# Fitting a minibinder to a DUF7674 domain

A tryptophan at the end of a helix is the landmark of this site on a DUF7674 domain-containing protein from a Gammaproteobacteria bacterium. The binder is a 65-residue miniprotein with two helices. All structures and binding outcomes here are computed rather than measured.

Target sequence: MTLLELYNTCRKRFPELVHKVDEEHKRLWGSVGEEFAYSWFETLAHTLNHEMNHGVDPVELAGLFEYLEETYLTGDEEVKNCIDVGFTESLFWQVPPTKAARYWLLLPNTLKDLYIDFHDTKPA

Starting binder: MLERIIERLRYRFDIFREEAFLMIEKRRREEGLSEEEVESAYEKISDFLDRHFAFEADVLRKKSQ

The two are predicted to dock like this:
Amino acid sequence: MTLLELYNTCRKRFPELVHKVDEEHKRLWGSVGEEFAYSWFETLAHTLNHEMNHGVDPVELAGLFEYLEETYLTGDEEVKNCIDVGFTESLFWQVPPTKAARYWLLLPNTLKDLYIDFHDTKPA
Amino acid sequence: MLERIIERLRYRFDIFREEAFLMIEKRRREEGLSEEEVESAYEKISDFLDRHFAFEADVLRKKSQ
């Protein structure tokens, strides 16, 4: 799986979420497009962080987390780097530990490992 | 440990700078931005990224204390 394929398949799989992330990315960065994947996936992480802070049911995020794990495991090195550096580094940013714990429990082990490898700790 | 984390953060922000430059060039082509508008956009985004890097680095340093 290539980075372009990741960008396109994500949009097909999660159209409502993608719409929300696209609007936020345009607001912050001025544009959207396949060439801006790293900042887009960071924006995705912050969108999820916002929803976590507002108490979204963790089950509603599980499908996306599983998709990202599968994509990491099957993707090329650029896809792996985008999910690691773009998305996972920024996940749980400014989410209090008491709120983060519920979502961490559902986070797939692949993504947990990436998070801990960078942050040297859990978010909770 | 902290040096590794800050180096990884800088790596991510270097990628963001590259993407930001591509976004400005796309806007130049699509919107017909003047030289002054392009220069202003580069300055604004560079300042934005510098401030965000500094903020995130500070937060990470405090967490390591």

That tryptophan, the target's Trp29, forms an aromatic patch with Phe36 and Tyr38. The target also presents an acidic region (Glu42, Asp84 and Glu89, around Val85) and further rings at Trp93, Phe118 and His119. Each mutant is made from, and compared with, the current lead, meaning the best design so far.

## The acidic region and the Phe118 edge

What does Arg8Lys do in the binder's first helix? Predicted binding is essentially unchanged. Like arginine, lysine forms salt bridges with the target's Asp84 and Glu89 and rests against Phe118, suggesting that either long, positive side chain serves. The starting design remains the lead.

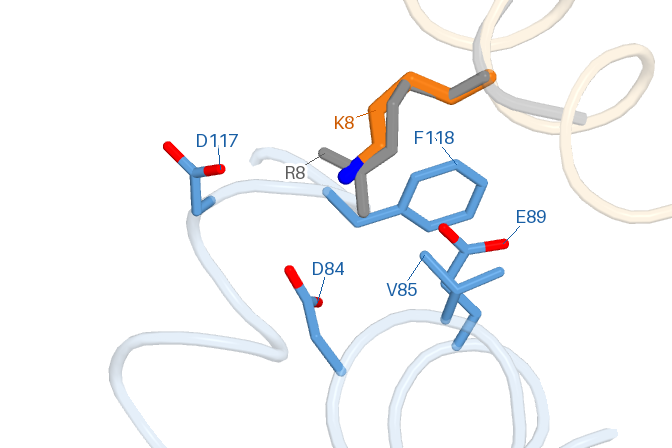
Arg8Lys, with the old side chain in gray, the new one in orange, and target residues including Asp84, Glu89 and Phe118 in blue. Throughout, dashed lines are the polar contacts of just the one model drawn; some don't hold up in repeat predictions, and the text doesn't count them.

How does Arg12Leu fare, one turn along? Predicted affinity is lower, so Arg12 stays. Leucine preserves the contact with the target's Val85 but cannot make arginine's salt bridges to Glu42 and Glu89. Farther away, binder Met23 loses its hold on target His25, Trp29 and Ser31. Hydrophobic contact alone seems a poor substitute for charge pairing here.

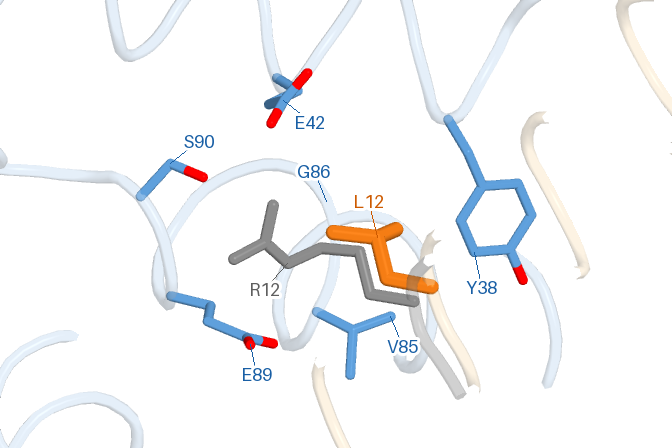
Arg12Leu beside the target's Glu42, Val85 and Glu89.

What follows from Arg4Val with Ile5Phe, near the binder's amino terminus? This mutant is a far poorer predicted binder and is dropped. In the lead, Arg4 hydrogen-bonds to the backbone of target Asp117 and Phe118 and pairs with Asp120, while binder Ile5 lies against Phe118. The mutant cannot be placed reliably, so its contacts are unknown. Valine lacks arginine's polar reach and phenylalanine may crowd the target's ring, but neither can be blamed individually.

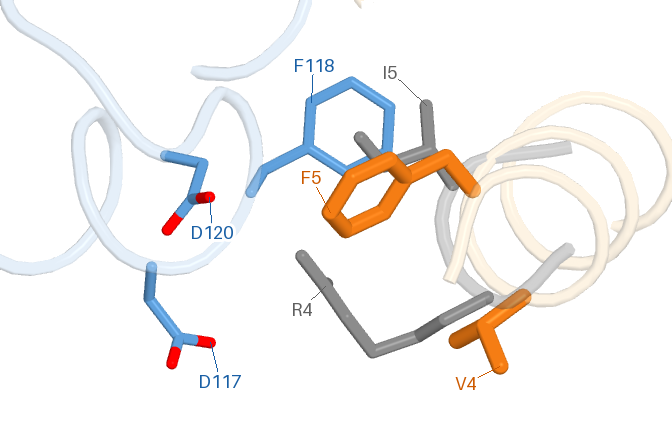
Arg4Val and Ile5Phe with the target's Asp117, Phe118 and Asp120.

Does Lys63Arg, near the end of the second helix, make a difference? Predicted binding is improved. Lysine had no stable partner, whereas arginine lies against the target's His119 and hydrogen-bonds to its backbone and side chain. The longer reach and broad guanidinium group probably make this possible. The mutant becomes the current lead.

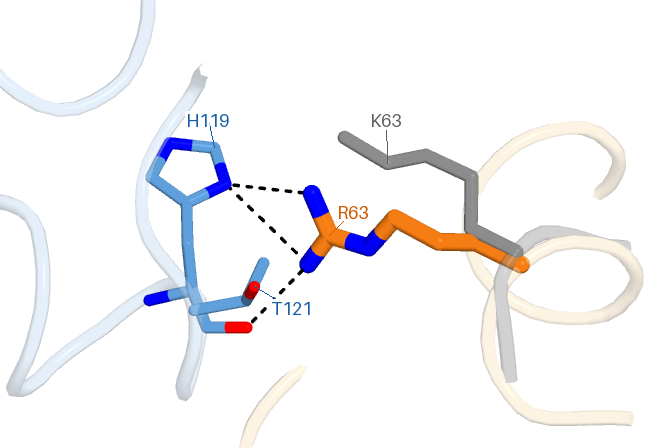
Lys63Arg near the target's His119 and Thr121.

## Around Val85 and Trp29

What happens when Tyr11Leu and Phe48Leu replace a ring in each binder helix? Predicted binding is much weaker, and neither is kept. Tyr11 hydrogen-bonded to the target's Asn81 and covered Val85, while leucine engages neither. Binder Glu19 also loses its bond to the backbone of target Ala37. Position 48 has no steady target contact before or after, which points toward the tyrosine, although Phe48 could help support the binder's fold.

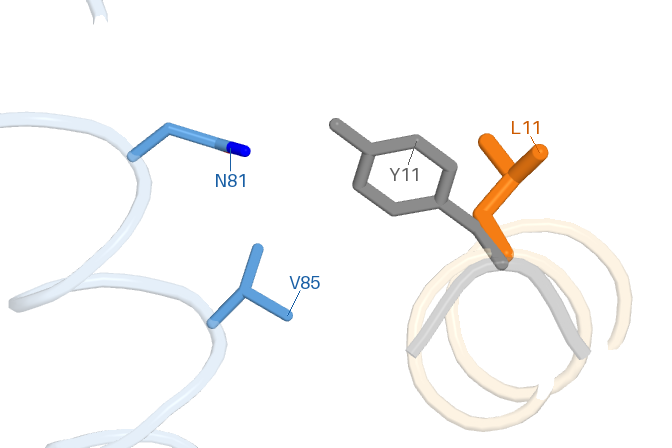
Tyr11Leu opposite the target's Asn81 and Val85.

How does the first helix respond to Arg8Asn with Met23Thr? Predicted affinity is far lower, and the lead stands. No dependable bound arrangement emerges. Neutral asparagine cannot reproduce Arg8's salt bridges to target Asp84 and Glu89, and threonine is probably too short to span target His25, Trp29, Ser31 and Phe36 as methionine did. Either change, or both, could be responsible.

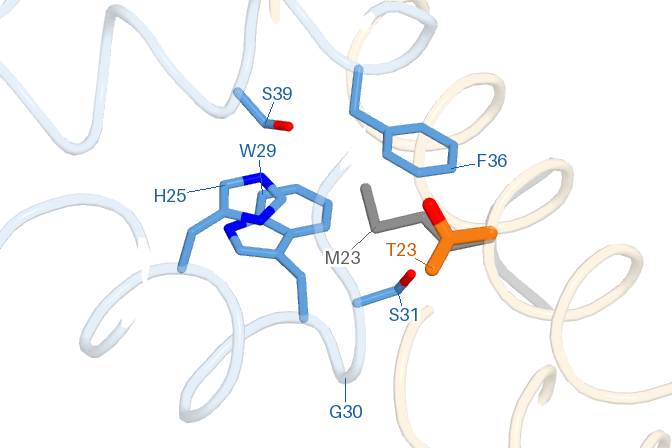
Met23Thr, with the mutant overlaid on the earlier design's pose, among the target's His25, Trp29, Ser31 and Phe36.

What about Arg12Tyr on its own? Predicted binding is greatly reduced, so arginine is retained. The mutant has no trustworthy pose from which to read contacts. Tyrosine, like leucine, lacks the charge to pair with target Glu42 and Glu89, and its rigid ring may be harder to accommodate, which would explain the larger penalty.

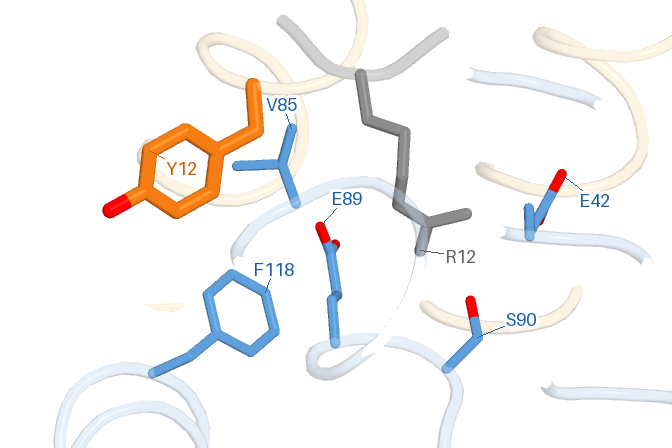
Arg12Tyr with the target's Glu42, Val85, Glu89 and Phe118.

What is the effect of Leu49Ala in the second helix? The result is a much poorer predicted binder, and Leu49 stays. Leucine pressed against the target's Trp29, but alanine makes no lasting contact, and binder Met23 also slips away from target Ser31. This lone mutation suggests that hydrophobic cover for the tryptophan matters at position 49.

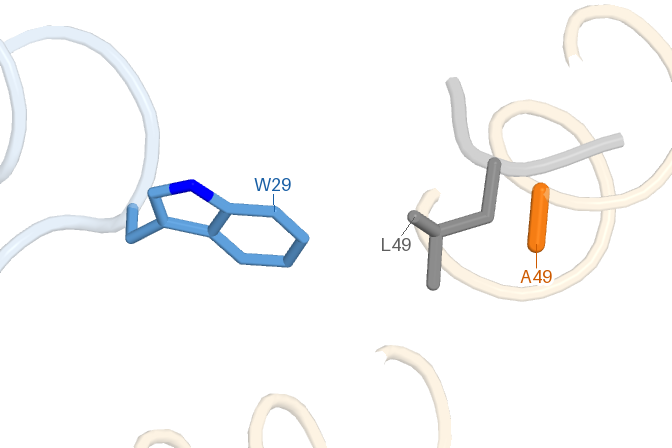
Leu49Ala next to the target's Trp29.

## The aromatic patches

How does Leu9Ile in the first helix combine with Arg63Met in the second? Predicted binding is about the same, and the lead is kept. Methionine gives up arginine's contacts with target His119, while Ile9 settles against target Phe118, which leucine only grazed. Among other shifts, binder Lys26 gains a salt bridge to target Glu35 and binder Arg4 loses its backbone bond to target Asp117. Gains may offset losses, though the separate effects are unknown.

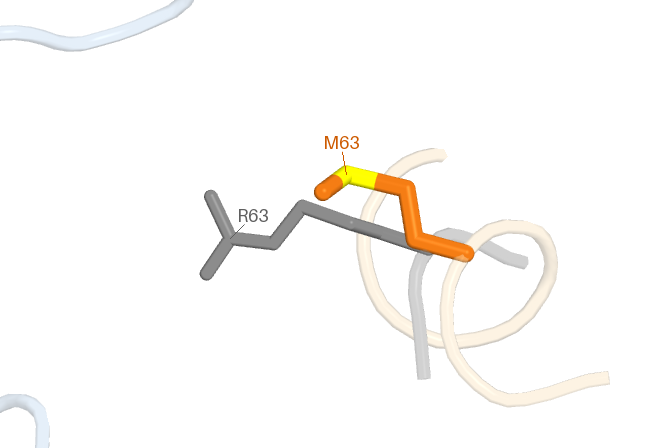
Arg63Met, with the old binder overlaid on the new pose and no target residue near enough to draw.

What comes of Met1Ser at the binder's tip together with Phe16Ile in the middle of the first helix? Predicted affinity is higher, and both enter the current lead. Serine largely withdraws from target Asp120. Isoleucine keeps phenylalanine's contacts with target Trp29, Tyr38 and Ser39 but no longer presses on Glu42. Binder Glu56 also ceases to sit close to that same acid. A more compact fit and less repulsion are plausible reasons, although a contribution from Ser1 cannot be excluded.

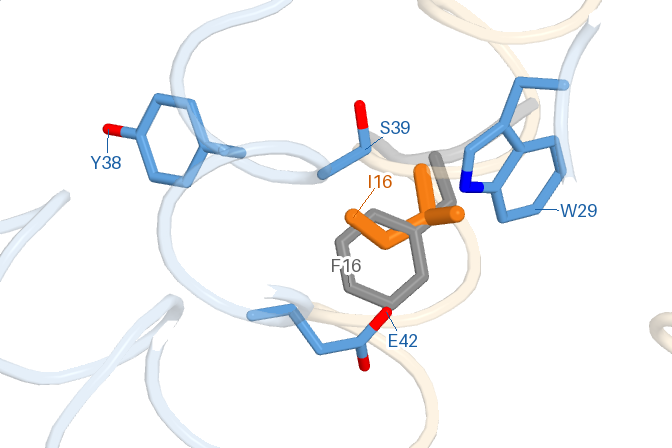
Phe16Ile among the target's Trp29, Tyr38, Ser39 and Glu42.

What do Ala20Tyr and Ile45Val do, one in each helix? Predicted binding is far weaker, and the pair is discarded. Both positions still touch target Trp29, and tyrosine adds a hydrogen bond to it and a contact with target Ser39. Binder Glu56 returns to the vicinity of target Glu42, but the contacts hardly explain so large a drop. The bulky ring may strain a fit that suited alanine.

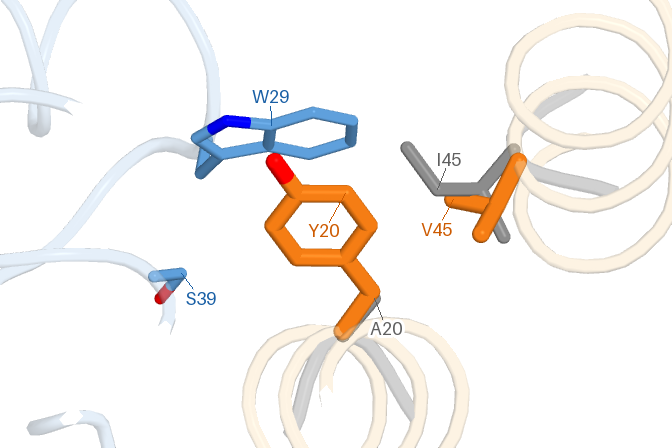
Ala20Tyr and Ile45Val by the target's Trp29 and Ser39.

How does the lead take Ile15Val with Arg63Asn? Predicted binding is reduced, so neither is adopted. In the first helix, valine still meets target Tyr38, though with a smaller side chain. Asparagine loses arginine's hold on target His119, and binder Glu56 again approaches target Glu42. Thinner packing, lost hydrogen bonds and repulsion could each contribute.

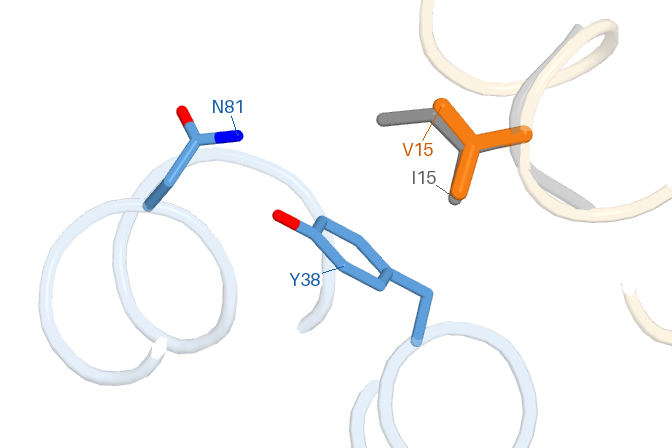
Ile15Val near the target's Tyr38 and Asn81.

## The Asn81 edge and the binder's second helix

What results from Tyr11His with Glu56Ser? The mutant is a poorer predicted binder and is set aside. Histidine only brushes target Asn81, without tyrosine's hydrogen bond or its contact with Val85. Serine removes a negative charge and still touches target Trp93, which gains binder Leu60 as a neighbor but loses Phe55. The shorter ring at position 11 is a likely cost, but the serine's own effect is unresolved.

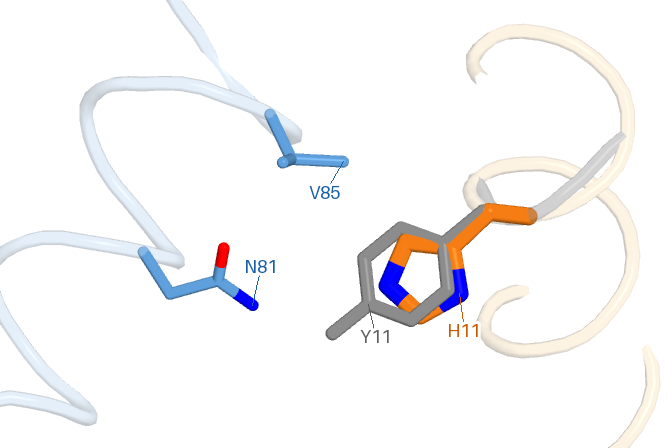
Tyr11His facing the target's Asn81 and Val85.

Does Glu35Asp in the binder's second helix change anything? Predicted affinity is about level, and the lead keeps glutamate. Neither side chain contacts the target consistently, so shortening this one while preserving its charge presumably leaves the interface alone.

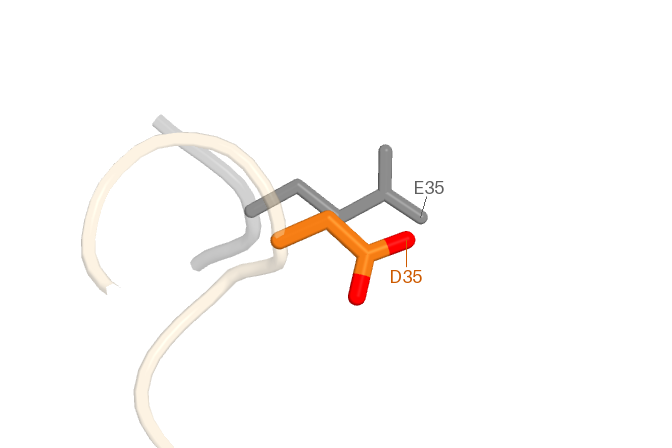
The binder's Glu35Asp, with no target residue close enough to show.

What happens with Tyr11Asp and Ile16Met, both in the first helix? Predicted binding is sharply reduced, and the lead is unaltered. Aspartate loses contact with target Asn81 and Val85 and brings negative charge toward an acidic surface. Methionine keeps target Trp29 but trades Tyr38 and Ser39 for Glu42, which again has binder Glu56 nearby. Both mutations may hurt.

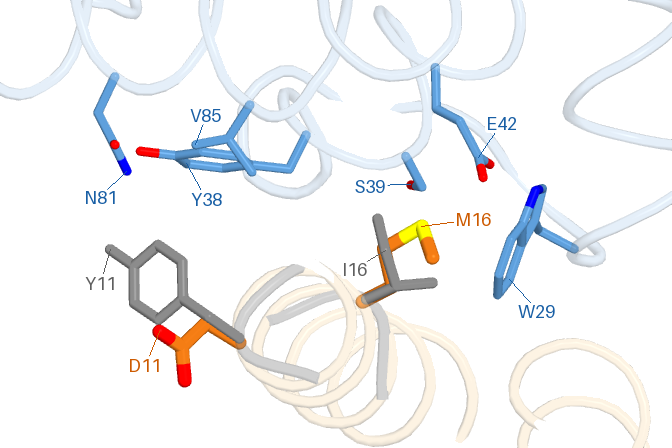
Ile16Met and Tyr11Asp with the target's Trp29, Tyr38, Glu42, Asn81 and Val85.

How do Ile45Ser and Leu60Phe affect the second helix? Predicted binding is stronger, and both are carried forward. Leucine only skimmed target Phe118 and His119, whereas phenylalanine nestles against them and Trp93. Serine retains little of isoleucine's contact with target Trp29, and binder Arg63 keeps only its bond to the backbone of target His119. Filling the aromatic cluster probably outweighs these losses, although neither mutation is tested alone.

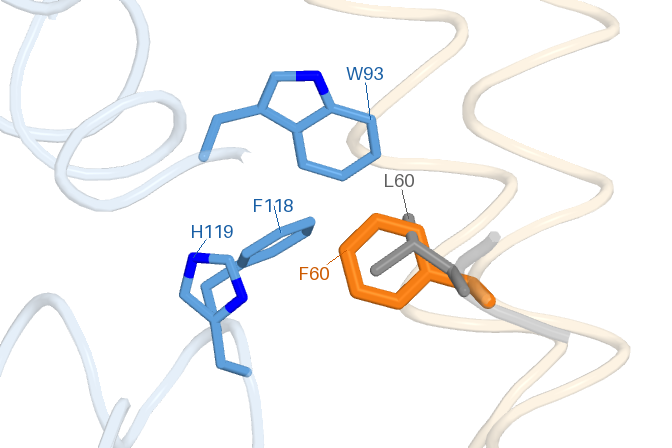
Leu60Phe among the target's Trp93, Phe118 and His119.

## The whole interface

The best design overall carries Met1Ser, Phe16Ile, Ile45Ser, Leu60Phe and Lys63Arg. It is a far better predicted binder than the starting design, and its interface is modelled with confidence.

Final binder: SLERIIERLRYRFDIIREEAFLMIEKRRREEGLSEEEVESAYEKSSDFLDRHFAFEADVFRKRSQ

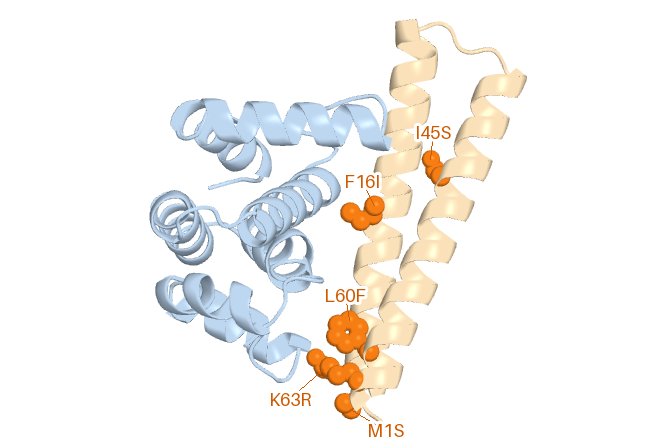
The final complex, with the target pale blue, the binder pale orange, and side chains that differ from the start as orange spheres.

The predictions favor long, positive side chains opposite the target's acids. Binder Arg12 pairs with Glu42 and Glu89, arginine or lysine at position 8 with Asp84 and Glu89, and Arg4 with Asp120. Tyrosine appears preferred at binder position 11, where it reaches target Asn81 and Val85, though every replacement came with a second mutation. Binder Glu19 hydrogen-bonds to the target backbone from Ala37 to Ser39, but its importance is untested.

On the aromatic patches, the predictions favor hydrophobic side chains of matching size. Target Trp29 is covered by binder Leu49, which has the clearest support, along with Ile16, Ala20 and Met23. The target's Trp93, Phe118 and His119 appear to suit a phenylalanine at binder position 60, with Arg63 bonding to the backbone alongside.

The predictions argue against removing the charge at binder position 12 or trimming Leu49 to alanine. More tentatively, they disfavor a large ring at position 20, shorter residues at position 11, and arrangements that bring a binder acid close to the target's Glu42.